Engineer: The target is chorismate mutase from Staphylococcus, possibly one domain of it, and the binder is an 88-residue minibinder. Here are the two sequences.

Target: MVTNDKINKYRERINLINLQILELLSSRGELAKKIGEEKRKLGLKVYDPKREEEIISQLLDQNRGPFDDEAIKDIFEEIFKASRDLQKK

Starting binder: SAPLTGAQQRAKDRVRALAEEALALARVRIAEAKGAGDEDGEAMYRLMFDIVDQFGRQAQAEPDPEIGEAAYQRLDRLFRYLIRKLKQ

Structure prediction before any mutation:
């Protein structure tokens, strides 16, 4: 069996998973925009570090690999940063 | 929930039609891969089926017209892409 052929098959499945991730991020982003609208109506700040810490804690409780806890935290911190930018617009 | 505009309803209907087409194509490809013993192909086509089924159902059930319309625009492109892959 040619190892290059196996790599290509896994890459095809990863490509589909990337599209799933993108759609989930986009849907999450639309909710973030709605939350930003509500925060503006109520005079609330966009940045809520206690809420973000609670989300990360819940994700780490569910984490069974293969990414370690630091990798998961890093990924979600970037998602939160991008989400805060959506809320400010 | 508020009524959809005509444009919103047309976008919702287009996405429903694209989903129906993609699911039908995926079912055929899954059956072909199973019959050929192509386990990797079967796994790939099943994933395409699941993507269309999951996101299509979520978008059709979305109660907020603005969130729904945004989803229809994204899923229109995604489902057209998957249909092209399923026809190859």
């Amino acid at each position: 069996m040619v190892t290059n052929d196996k790599i290509n098959k896994y890459r095809e499945r990863i490509n589909l998973i990337n599209l799933q991730i993108l759609e989930l991020l986009s849907s999450r982003g639309e909710l973030a925009k709605k939350i930003g609208e509500e925060k503006r109506k109520l005079g609330l700040k966009v940045y809520d570090p206690k809420r973000e810490e609670e989300i990360i804690s819940q994700l780490l409780d569910q984490n069974r690999g293969p990414f370690d806890d630091e990798a998961i935290k890093d990924i979600f911190e970037e998602i939160f940063k991008a989400s805060r930018d959506l809320q400010k617009k | 929930s508020a009524p959809l505009t005509g444009a919103q309803q047309r976008a919702k209907d287009r996405v429903r039609a694209l989903a129906e087409e993609a699911l039908a194509l995926a079912r055929v490809r899954i059956a072909e891969a199973k019959g050929a013993g192509d386990e990797d192909g079967e796994a790939m086509y099943r994933l395409m089926f699941d993507i269309v089924d999951q996101f299509g159902r979520q978008a059709q059930a979305e109660p907020d017209p603005e969130i729904g319309e945004a989803a229809y625009q994204r899923l229109d492109r995604l489902f057209r892409y998957l249909i092209r892959k399923l026809k190859q």

How does the starting design sit?

Analyst: It has three helices, and the second and third lie against helical target residues between Lys6 and Glu37. On helix 2, the binder's Met44, Leu47, Met48, Ile51 and Phe55 run along the target's Glu12, Leu16, Gln20, Glu23 and Leu24, with Asp40 against Lys9. On helix 3, Arg74 pairs with the target's Glu23 and Ser27, while Leu78 and Tyr81 cover Leu19. Near the target's Lys34 are the binder's Asp64, Glu66 and Ile67. Helix 1 makes no steady contact. The structures and every binding outcome we discuss are computed, not measured in an experiment.

Engineer: The first round combines three helix 3 mutations: I67V, A71Q and L75I. Ile67 packs against the target's Lys34, Ala71 touches nothing steadily, and Leu75 lies on Glu23. If we introduced them, should we expect the binder to improve?

Analyst: Yes, a plain improvement is expected, and all three join the template. Val67 now reaches the target's Leu31 as well as Lys34, Gln71 hydrogen-bonds to Glu23 and Ser27, and Ile75 stays on Glu23. Elsewhere, the binder's Gln54 gains a hydrogen bond to Gln20. Gln71 probably contributes, since its polar side chain suits polar neighbors better than alanine's methyl, but the three mutations weren't separated.

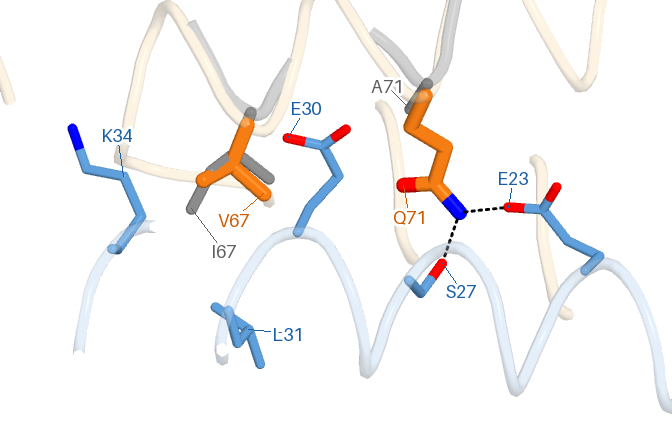
I67V and A71Q close up, with old side chains in gray, new ones in orange, and the target's Glu23, Ser27, Glu30, Leu31 and Lys34 in blue. Throughout, dashed lines are the polar contacts of just the one model drawn; the discussion ignores those that don't recur across predictions.

Engineer: Next is M44K on helix 2. Met44 makes only slight contact with the target's Glu12 and Leu16. Does the M44K variant bind the target more tightly than the template does?

Analyst: Yes, more tightly, by a plain margin in the predictions, so Lys44 is carried forward. It forms a salt bridge with the target's Glu12, and the neighboring Ala43 now packs against Arg13. The probable reason is charge: a positive side chain suits an acidic residue better than methionine does.

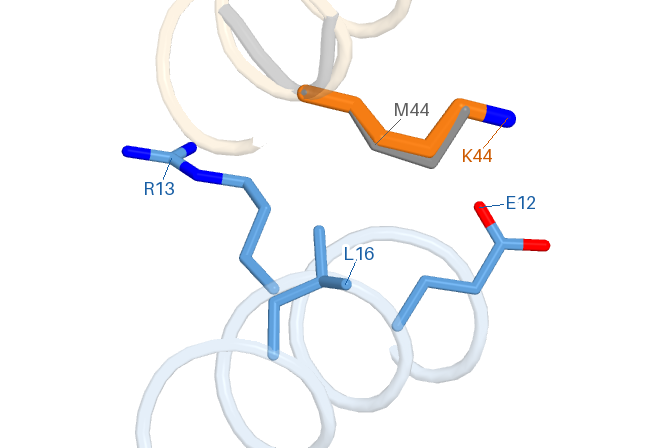
M44K close up, with the target's Glu12, Arg13 and Leu16.

Engineer: This round joins L47F and Q54Y on helix 2 with V67L on helix 3. Leu47 packs on the target's Leu16 and Ile17, Gln54 hydrogen-bonds to Gln20, and Val67 sits on Leu31 and Lys34. Do they bring about stronger binding than that of the template?

Analyst: No, predicted binding weakens by a large margin, and the template stays as it was. The model can't place this variant reliably, so there are no new contacts to read. Two of the changes put bulky rings where smaller side chains fitted, so crowding is a possible cause, though the trio can't be untangled.

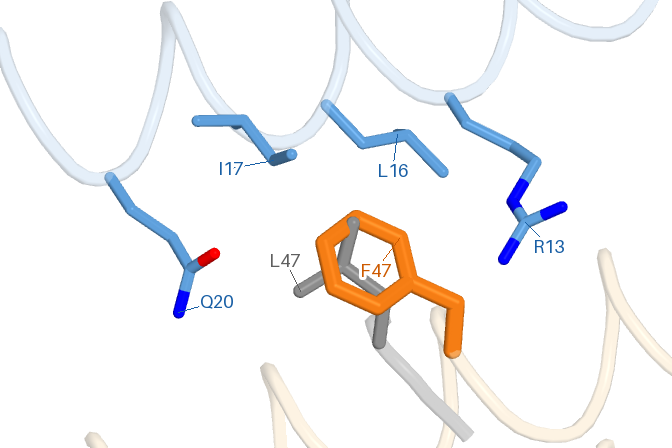
L47F close up, with the target's Arg13, Leu16, Ile17 and Gln20.

Engineer: Now K44Y, F55Y and E66K together. Lys44 has its salt bridge with the target's Glu12, Phe55 packs on Gln20, Glu23 and Leu24, and Glu66 pairs with Lys34 while sitting near the like-charged Glu37. I'd welcome your opinion on whether this pushes the affinity of the binder up or down.

Analyst: Down, and far down, in the predictions; the template is unchanged. Again the variant has no dependable placement. K44Y removes the charge that answers Glu12, which may hurt, but this round can't say which mutation matters most.

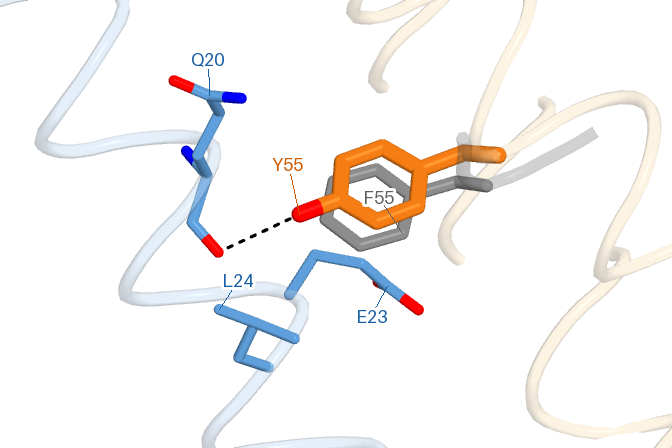
F55Y close up, with the target's Gln20, Glu23 and Leu24.

Engineer: Assume D40N, A70G and R74L were introduced. Asp40 has a salt bridge with the target's Lys6 and packs on Lys9. Ala70 packs on Glu30. Arg74 has a salt bridge with Glu23, a hydrogen bond to Ser27 and packing on Ser26. Is binding to the target predicted to drop?

Analyst: Yes, it's predicted to drop a long way, so none of the three is kept. The new side chains can't be positioned with any confidence. Neither asparagine nor leucine can form a salt bridge, so the loss of two charged partners is a reasonable explanation, though A70G may share the blame.

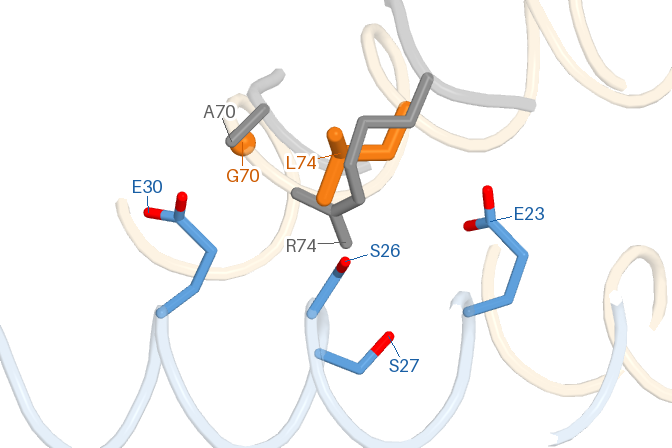
R74L and A70G close up, with the target's Glu23, Ser26, Ser27 and Glu30.

Engineer: E32Y on helix 1 and K85L near the end of helix 3 come next. Neither Glu32 nor Lys85 has a steady contact with the target. If we introduced both, should we expect the binder to improve?

Analyst: Yes, a plain improvement is expected, and both enter the template. Yet Tyr32 and Leu85 make no steady target contact either, so the interface doesn't explain the gain, and nothing here divides the credit.

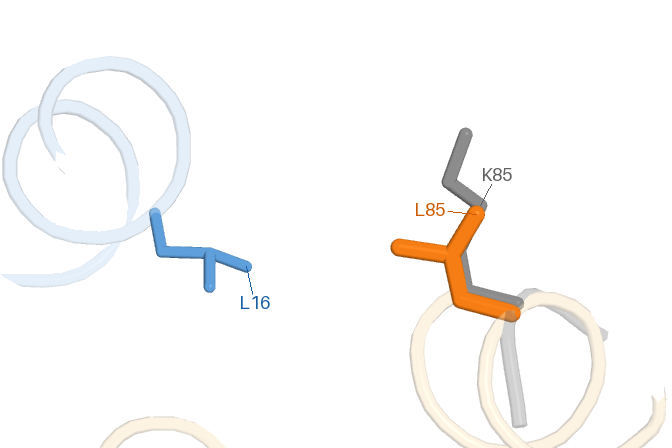
K85L close up, with the target's Leu16.

Engineer: E66R stands alone in this round. Glu66 still pairs with the target's Lys34 and still sits near Glu37. Does the E66R variant bind the target more tightly than the template does?

Analyst: No, just as tightly, according to the predictions, and the template keeps Glu66. Arg66 has no steady target contact. Losing the attraction to Lys34 may be offset by losing the repulsion from Glu37, which would make this salt bridge worth little overall.

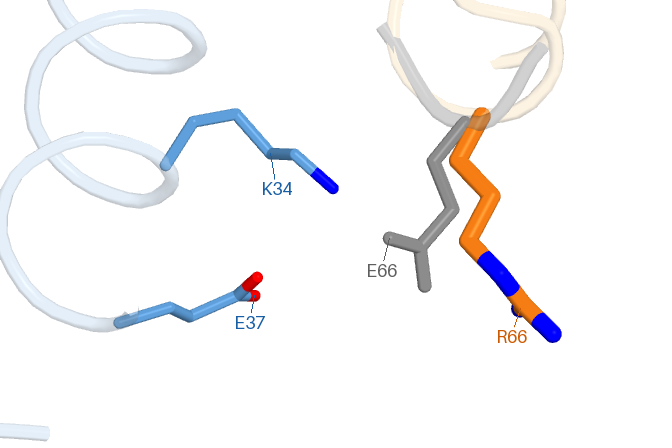
E66R close up, with the target's Lys34 and Glu37.

Engineer: Then A7E, near the start of helix 1, where Ala7 touches nothing on the target. Does A7E bring about stronger binding than that of the template?

Analyst: No; predicted binding matches the template, which stays as it is. Glu7 makes no steady contact either. The likely reason is simply that this position lies away from the interface.

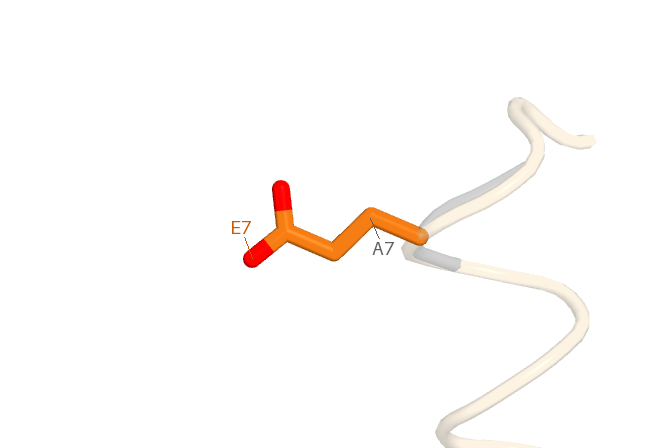
A7E close up, with no target residue near enough to be drawn.

Engineer: Staying on helix 1, this round pairs G6P with A11L. Neither Gly6 nor Ala11 contacts the target steadily. I'd welcome your opinion on whether the pair pushes the affinity of the binder up or down.

Analyst: Down, by a large predicted margin, and the pair is dropped. Neither new residue meets the target, but contacts shift elsewhere. The binder's Asp40 pairs with Arg13 and its Arg74 with Glu30, while Lys44 loses its packing on Glu12 and Gln71 its hydrogen bond to Glu23. Leucine's extra bulk might disturb the binder's own packing, but these contacts can't confirm that.

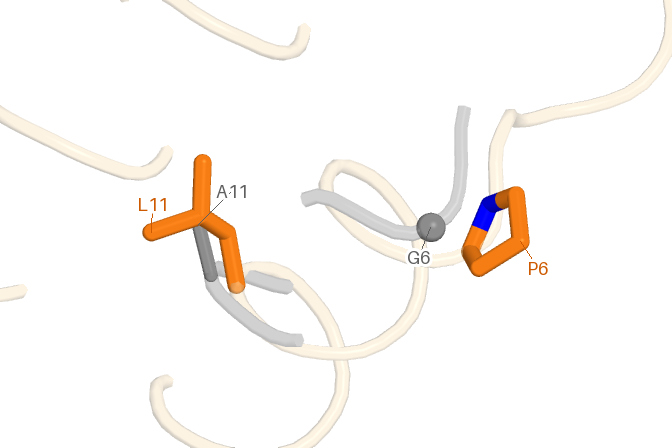
G6P and A11L close up, with no target residue near enough to be drawn.

Engineer: Assume G6P returned with A7E and D53E, the last on helix 2. Gly6, Ala7 and Asp53 all lack steady target contacts. Is binding to the target predicted to drop?

Analyst: No, it's predicted to stay level, and the template stands. None of the new residues gains a steady contact. Because G6P is tolerated in this company, suspicion for the previous loss leans toward A11L, though A11L was never tested alone.

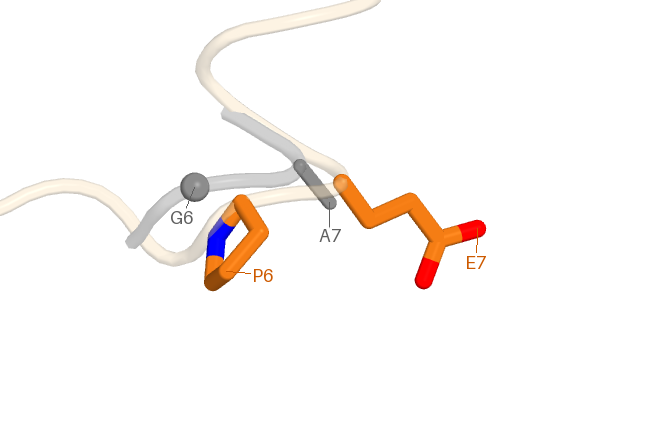
G6P and A7E close up, with no target residue near enough to be drawn.

Engineer: The next trio is R29K on helix 1, G41A on helix 2 and R80E on helix 3. None of the original residues touches the target steadily. If we introduced them, should we expect the binder to improve?

Analyst: No, expect a steep decline; the template is kept. The replacements make no steady contacts either, so the interface doesn't account for the loss, and no single mutation can be blamed.

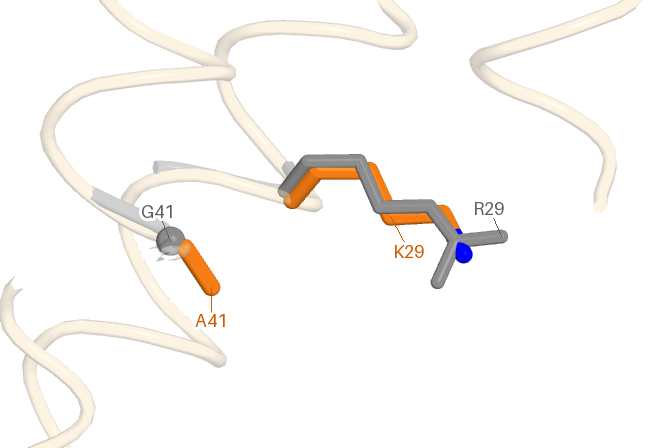
R29K and G41A close up, with no target residue near enough to be drawn.

Engineer: Here are R16K on helix 1, Q58M on helix 2 and Q88R at the tail. Gln58 grazes the target's Ser27; Arg16 and Gln88 have no steady contact. Does this variant bind the target more tightly than the template does?

Analyst: No, much less tightly in the predictions, so the template is unchanged. Met58 only brushes Leu24 and Ser27. Elsewhere the binder's Asp64 loses its salt bridge with Lys34, Gln71 its hydrogen bond to Glu23, and Lys44 its packing on Glu12. Asp40 and Arg74 gain pairings with Arg13 and Glu30. The lost polar contacts fit a weaker interface, but don't reveal which mutation is responsible.

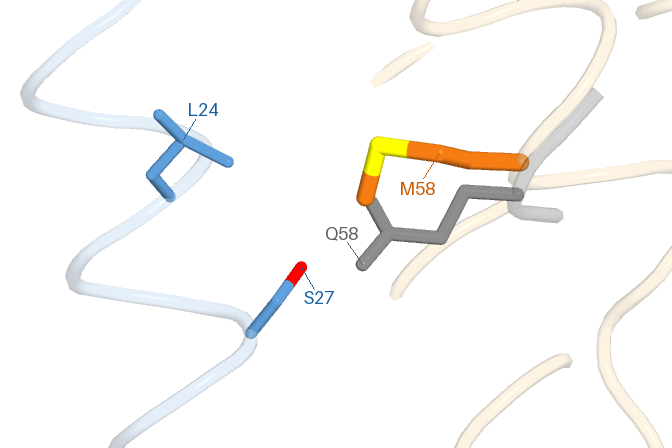
Q58M close up, with the target's Leu24 and Ser27.

Engineer: F55Y now comes by itself. Phe55 packs on the target's Gln20, Glu23 and Leu24. Does F55Y bring about stronger binding than that of the template?

Analyst: No, predicted binding weakens greatly, and Phe55 stays. Tyr55 keeps all that packing and even hydrogen-bonds to the backbone of Gln20. However, the binder's Leu47 loses its contact with Ile17, and Gln54 loses its hydrogen bond to Gln20. The added polar hydroxyl probably costs more than its new bond returns.

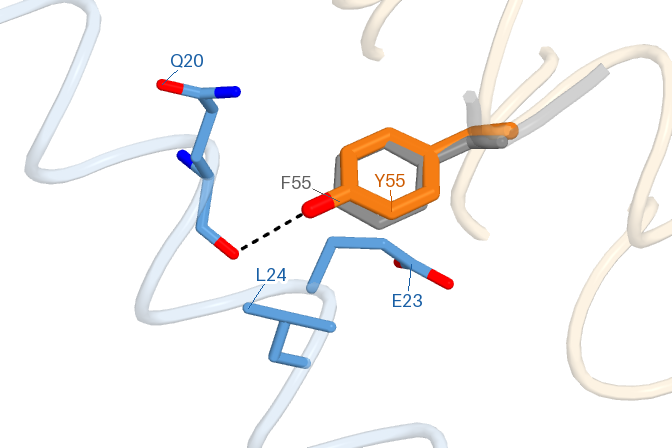
F55Y on its own close up, with the target's Gln20, Glu23 and Leu24.

Engineer: M48Q and L82I come together. Met48 packs on the target's Leu16, and Leu82 on helix 3 just reaches the same residue. I'd welcome your opinion on whether they push the affinity of the binder up or down.

Analyst: Down, by a wide predicted margin, so neither is adopted. Gln48 still lies on Leu16, but Ile82 has no steady contact. Lys44 loses its packing on Glu12, while Arg74 adds a salt bridge with Glu30. Polar glutamine is a poorer match for Leu16 than methionine, which may be part of the cause, but L82I can't be ruled out.

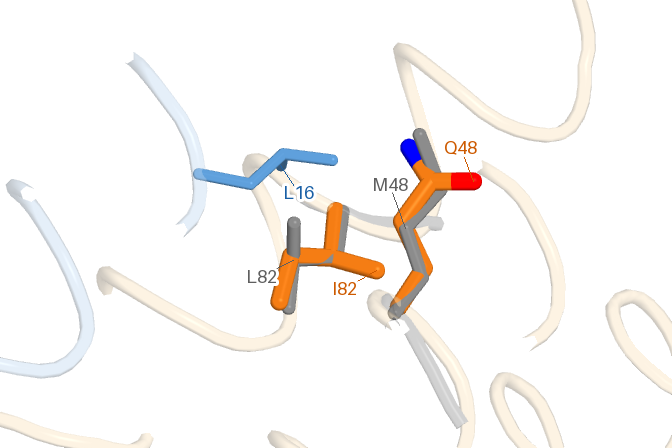
M48Q and L82I close up, with the target's Leu16.

Engineer: Assume L47E were introduced alone. Leu47 now packs on the target's Arg13, Leu16 and Ile17. Is binding to the target predicted to drop?

Analyst: Yes, predicted to drop sharply, and Leu47 remains. Glu47 touches Leu16 and hydrogen-bonds to Gln20, but its packing on Arg13 and Ile17 is gone, as is Lys44's packing on Glu12. A charged side chain is likely a poor substitute for leucine beside Leu16 and Ile17.

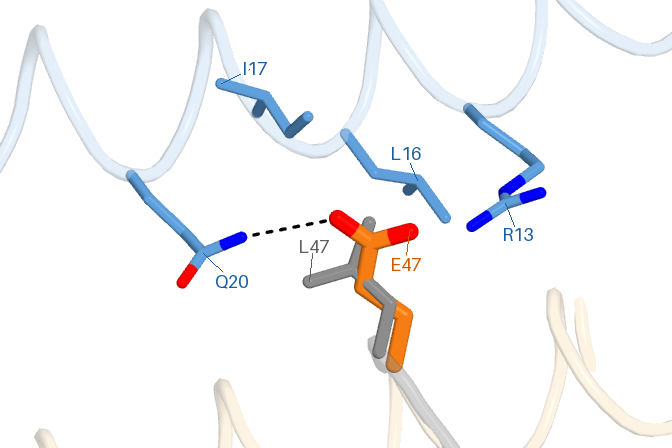
L47E close up, with the target's Arg13, Leu16, Ile17 and Gln20.

Engineer: This round has K44Y, R74P and L85F. Lys44 packs on and pairs with the target's Glu12, Arg74 holds Glu23, Ser26 and Ser27, and Leu85 has no steady contact. If we introduced all three, should we expect the binder to improve?

Analyst: No, expect a severe decline, with the template left alone. No trustworthy arrangement emerges for the variant. Proline within a helix tends to break it, so R74P is a strong suspect, though not an isolated one.

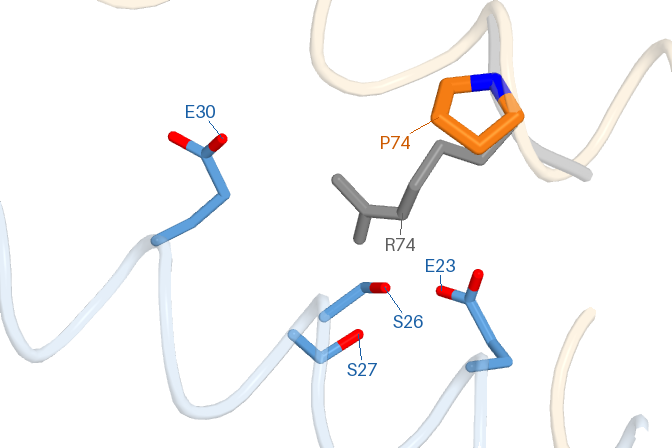
R74P laid onto the earlier design's pose, with the target's Glu23, Ser26, Ser27 and Glu30.

Engineer: Next, A43G, L47V and E66D. Ala43 packs on the target's Arg13, Leu47 on Arg13, Leu16 and Ile17, and Glu66 pairs with Lys34 near Glu37. Does this variant bind the target more tightly than the template does?

Analyst: No, far less tightly, the predictions say, and the template holds. The modelled position is too uncertain to yield contacts. All three side chains become smaller, so lost packing may explain the result, but the shares are unknown.

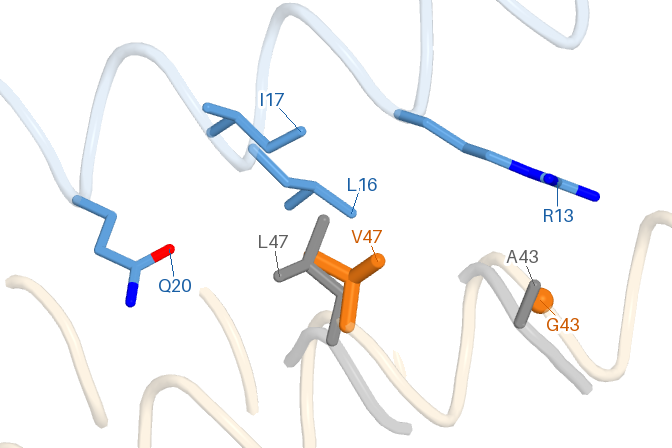
L47V and A43G close up, with the target's Arg13, Leu16, Ile17 and Gln20.

Engineer: Now L47Y, Q58Y and R74N. Leu47 and Arg74 have the contacts already described, and Gln58 grazes the target's Ser27. Do they bring about stronger binding than that of the template?

Analyst: No, predicted binding weakens drastically, and nothing is carried forward. Once more, the variant can't be placed securely. R74N gives up the positive charge facing Glu23, a plausible cause, but L47Y and Q58Y arrived with it.

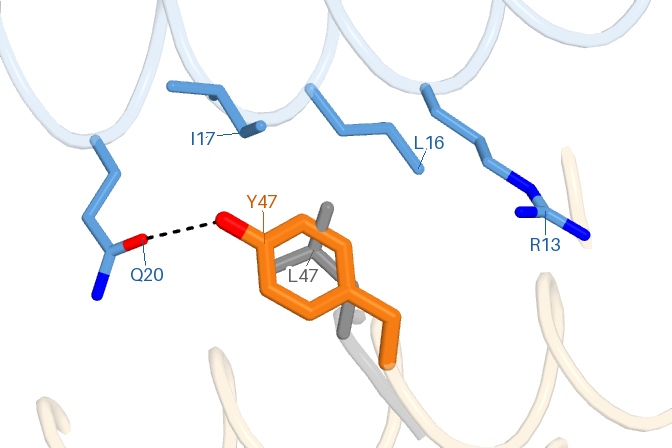
L47Y close up, with the target's Arg13, Leu16, Ile17 and Gln20.

Engineer: Q58Y appears again, this time with R74D. Gln58 still only grazes the target's Ser27, and Arg74 still pairs with Glu23. I'd welcome your opinion on whether they push the affinity of the binder up or down.

Analyst: Down, by a large predicted margin; the template survives intact. The variant's pose is too unsure to supply new contacts. R74D sets a negative charge facing the target's Glu23, so repulsion is a likely factor, but Q58Y may contribute.

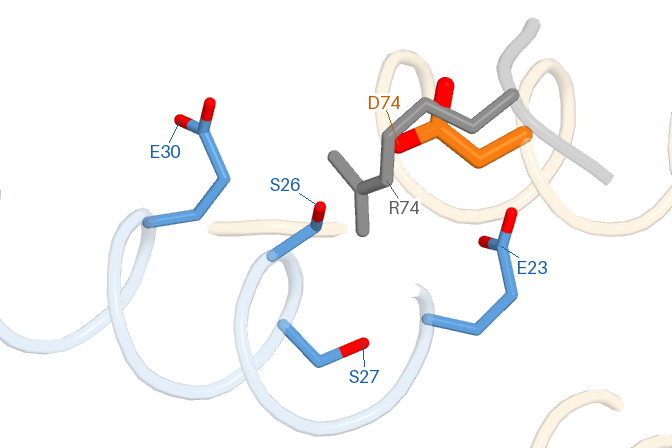
R74D close up, with the target's Glu23, Ser26, Ser27 and Glu30.

Engineer: Which design finishes as the overall best?

Analyst: The template carrying I67V, A71Q, L75I, M44K, E32Y and K85L, predicted to bind far better than the starting design.

Final binder: SAPLTGAQQRAKDRVRALAEEALALARVRIAYAKGAGDEDGEAKYRLMFDIVDQFGRQAQAEPDPEVGEAQYQRIDRLFRYLIRLLKQ

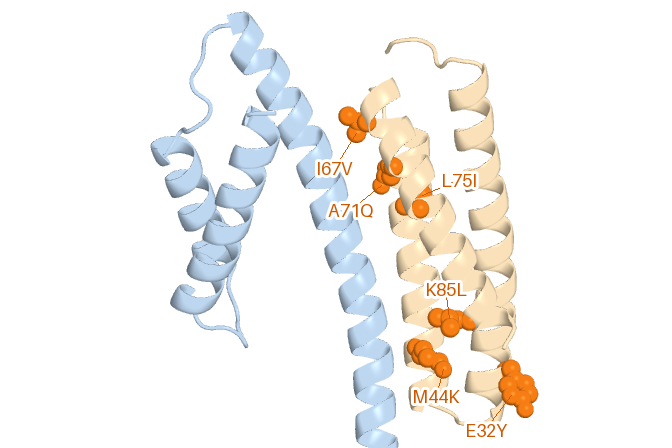
The whole final complex, with the target in pale blue, the binder in pale orange, and the side chains that differ from the start as orange spheres.

Engineer: So what does this target want from a binder?

Analyst: The predictions favor a greasy strip on helix 2 with charged and polar groups around it. Leucine is the best choice seen at 47, against the target's Leu16 and Ile17: glutamate is predicted to fail there alone, and phenylalanine, valine and tyrosine appear only in combinations that do badly. Phe55 should stay phenylalanine, since even tyrosine is costly by itself. Met48 also looks best left nonpolar, with less certainty.

Around that strip, charges should answer the target's own. A lysine at 44 suits Glu12, and an arginine at 74 suits Glu23; every combination replacing Arg74 does badly, though none isolates it. Asp40, facing Lys6 and Lys9, probably deserves the same care. Glutamine at 71 is a promising partner for Glu23 and Ser27, though it arrived in company. Glu66 matters less, since arginine is predicted to do equally well there.

What to avoid is charge in the greasy strip, added polarity at Phe55 and, more tentatively, acid facing Glu23 or proline within helix 3. Nor does distance from the target guarantee safety: A7E is neutral, but some combinations of mutations without steady contacts bring clear predicted gains or large losses that the interface can't explain.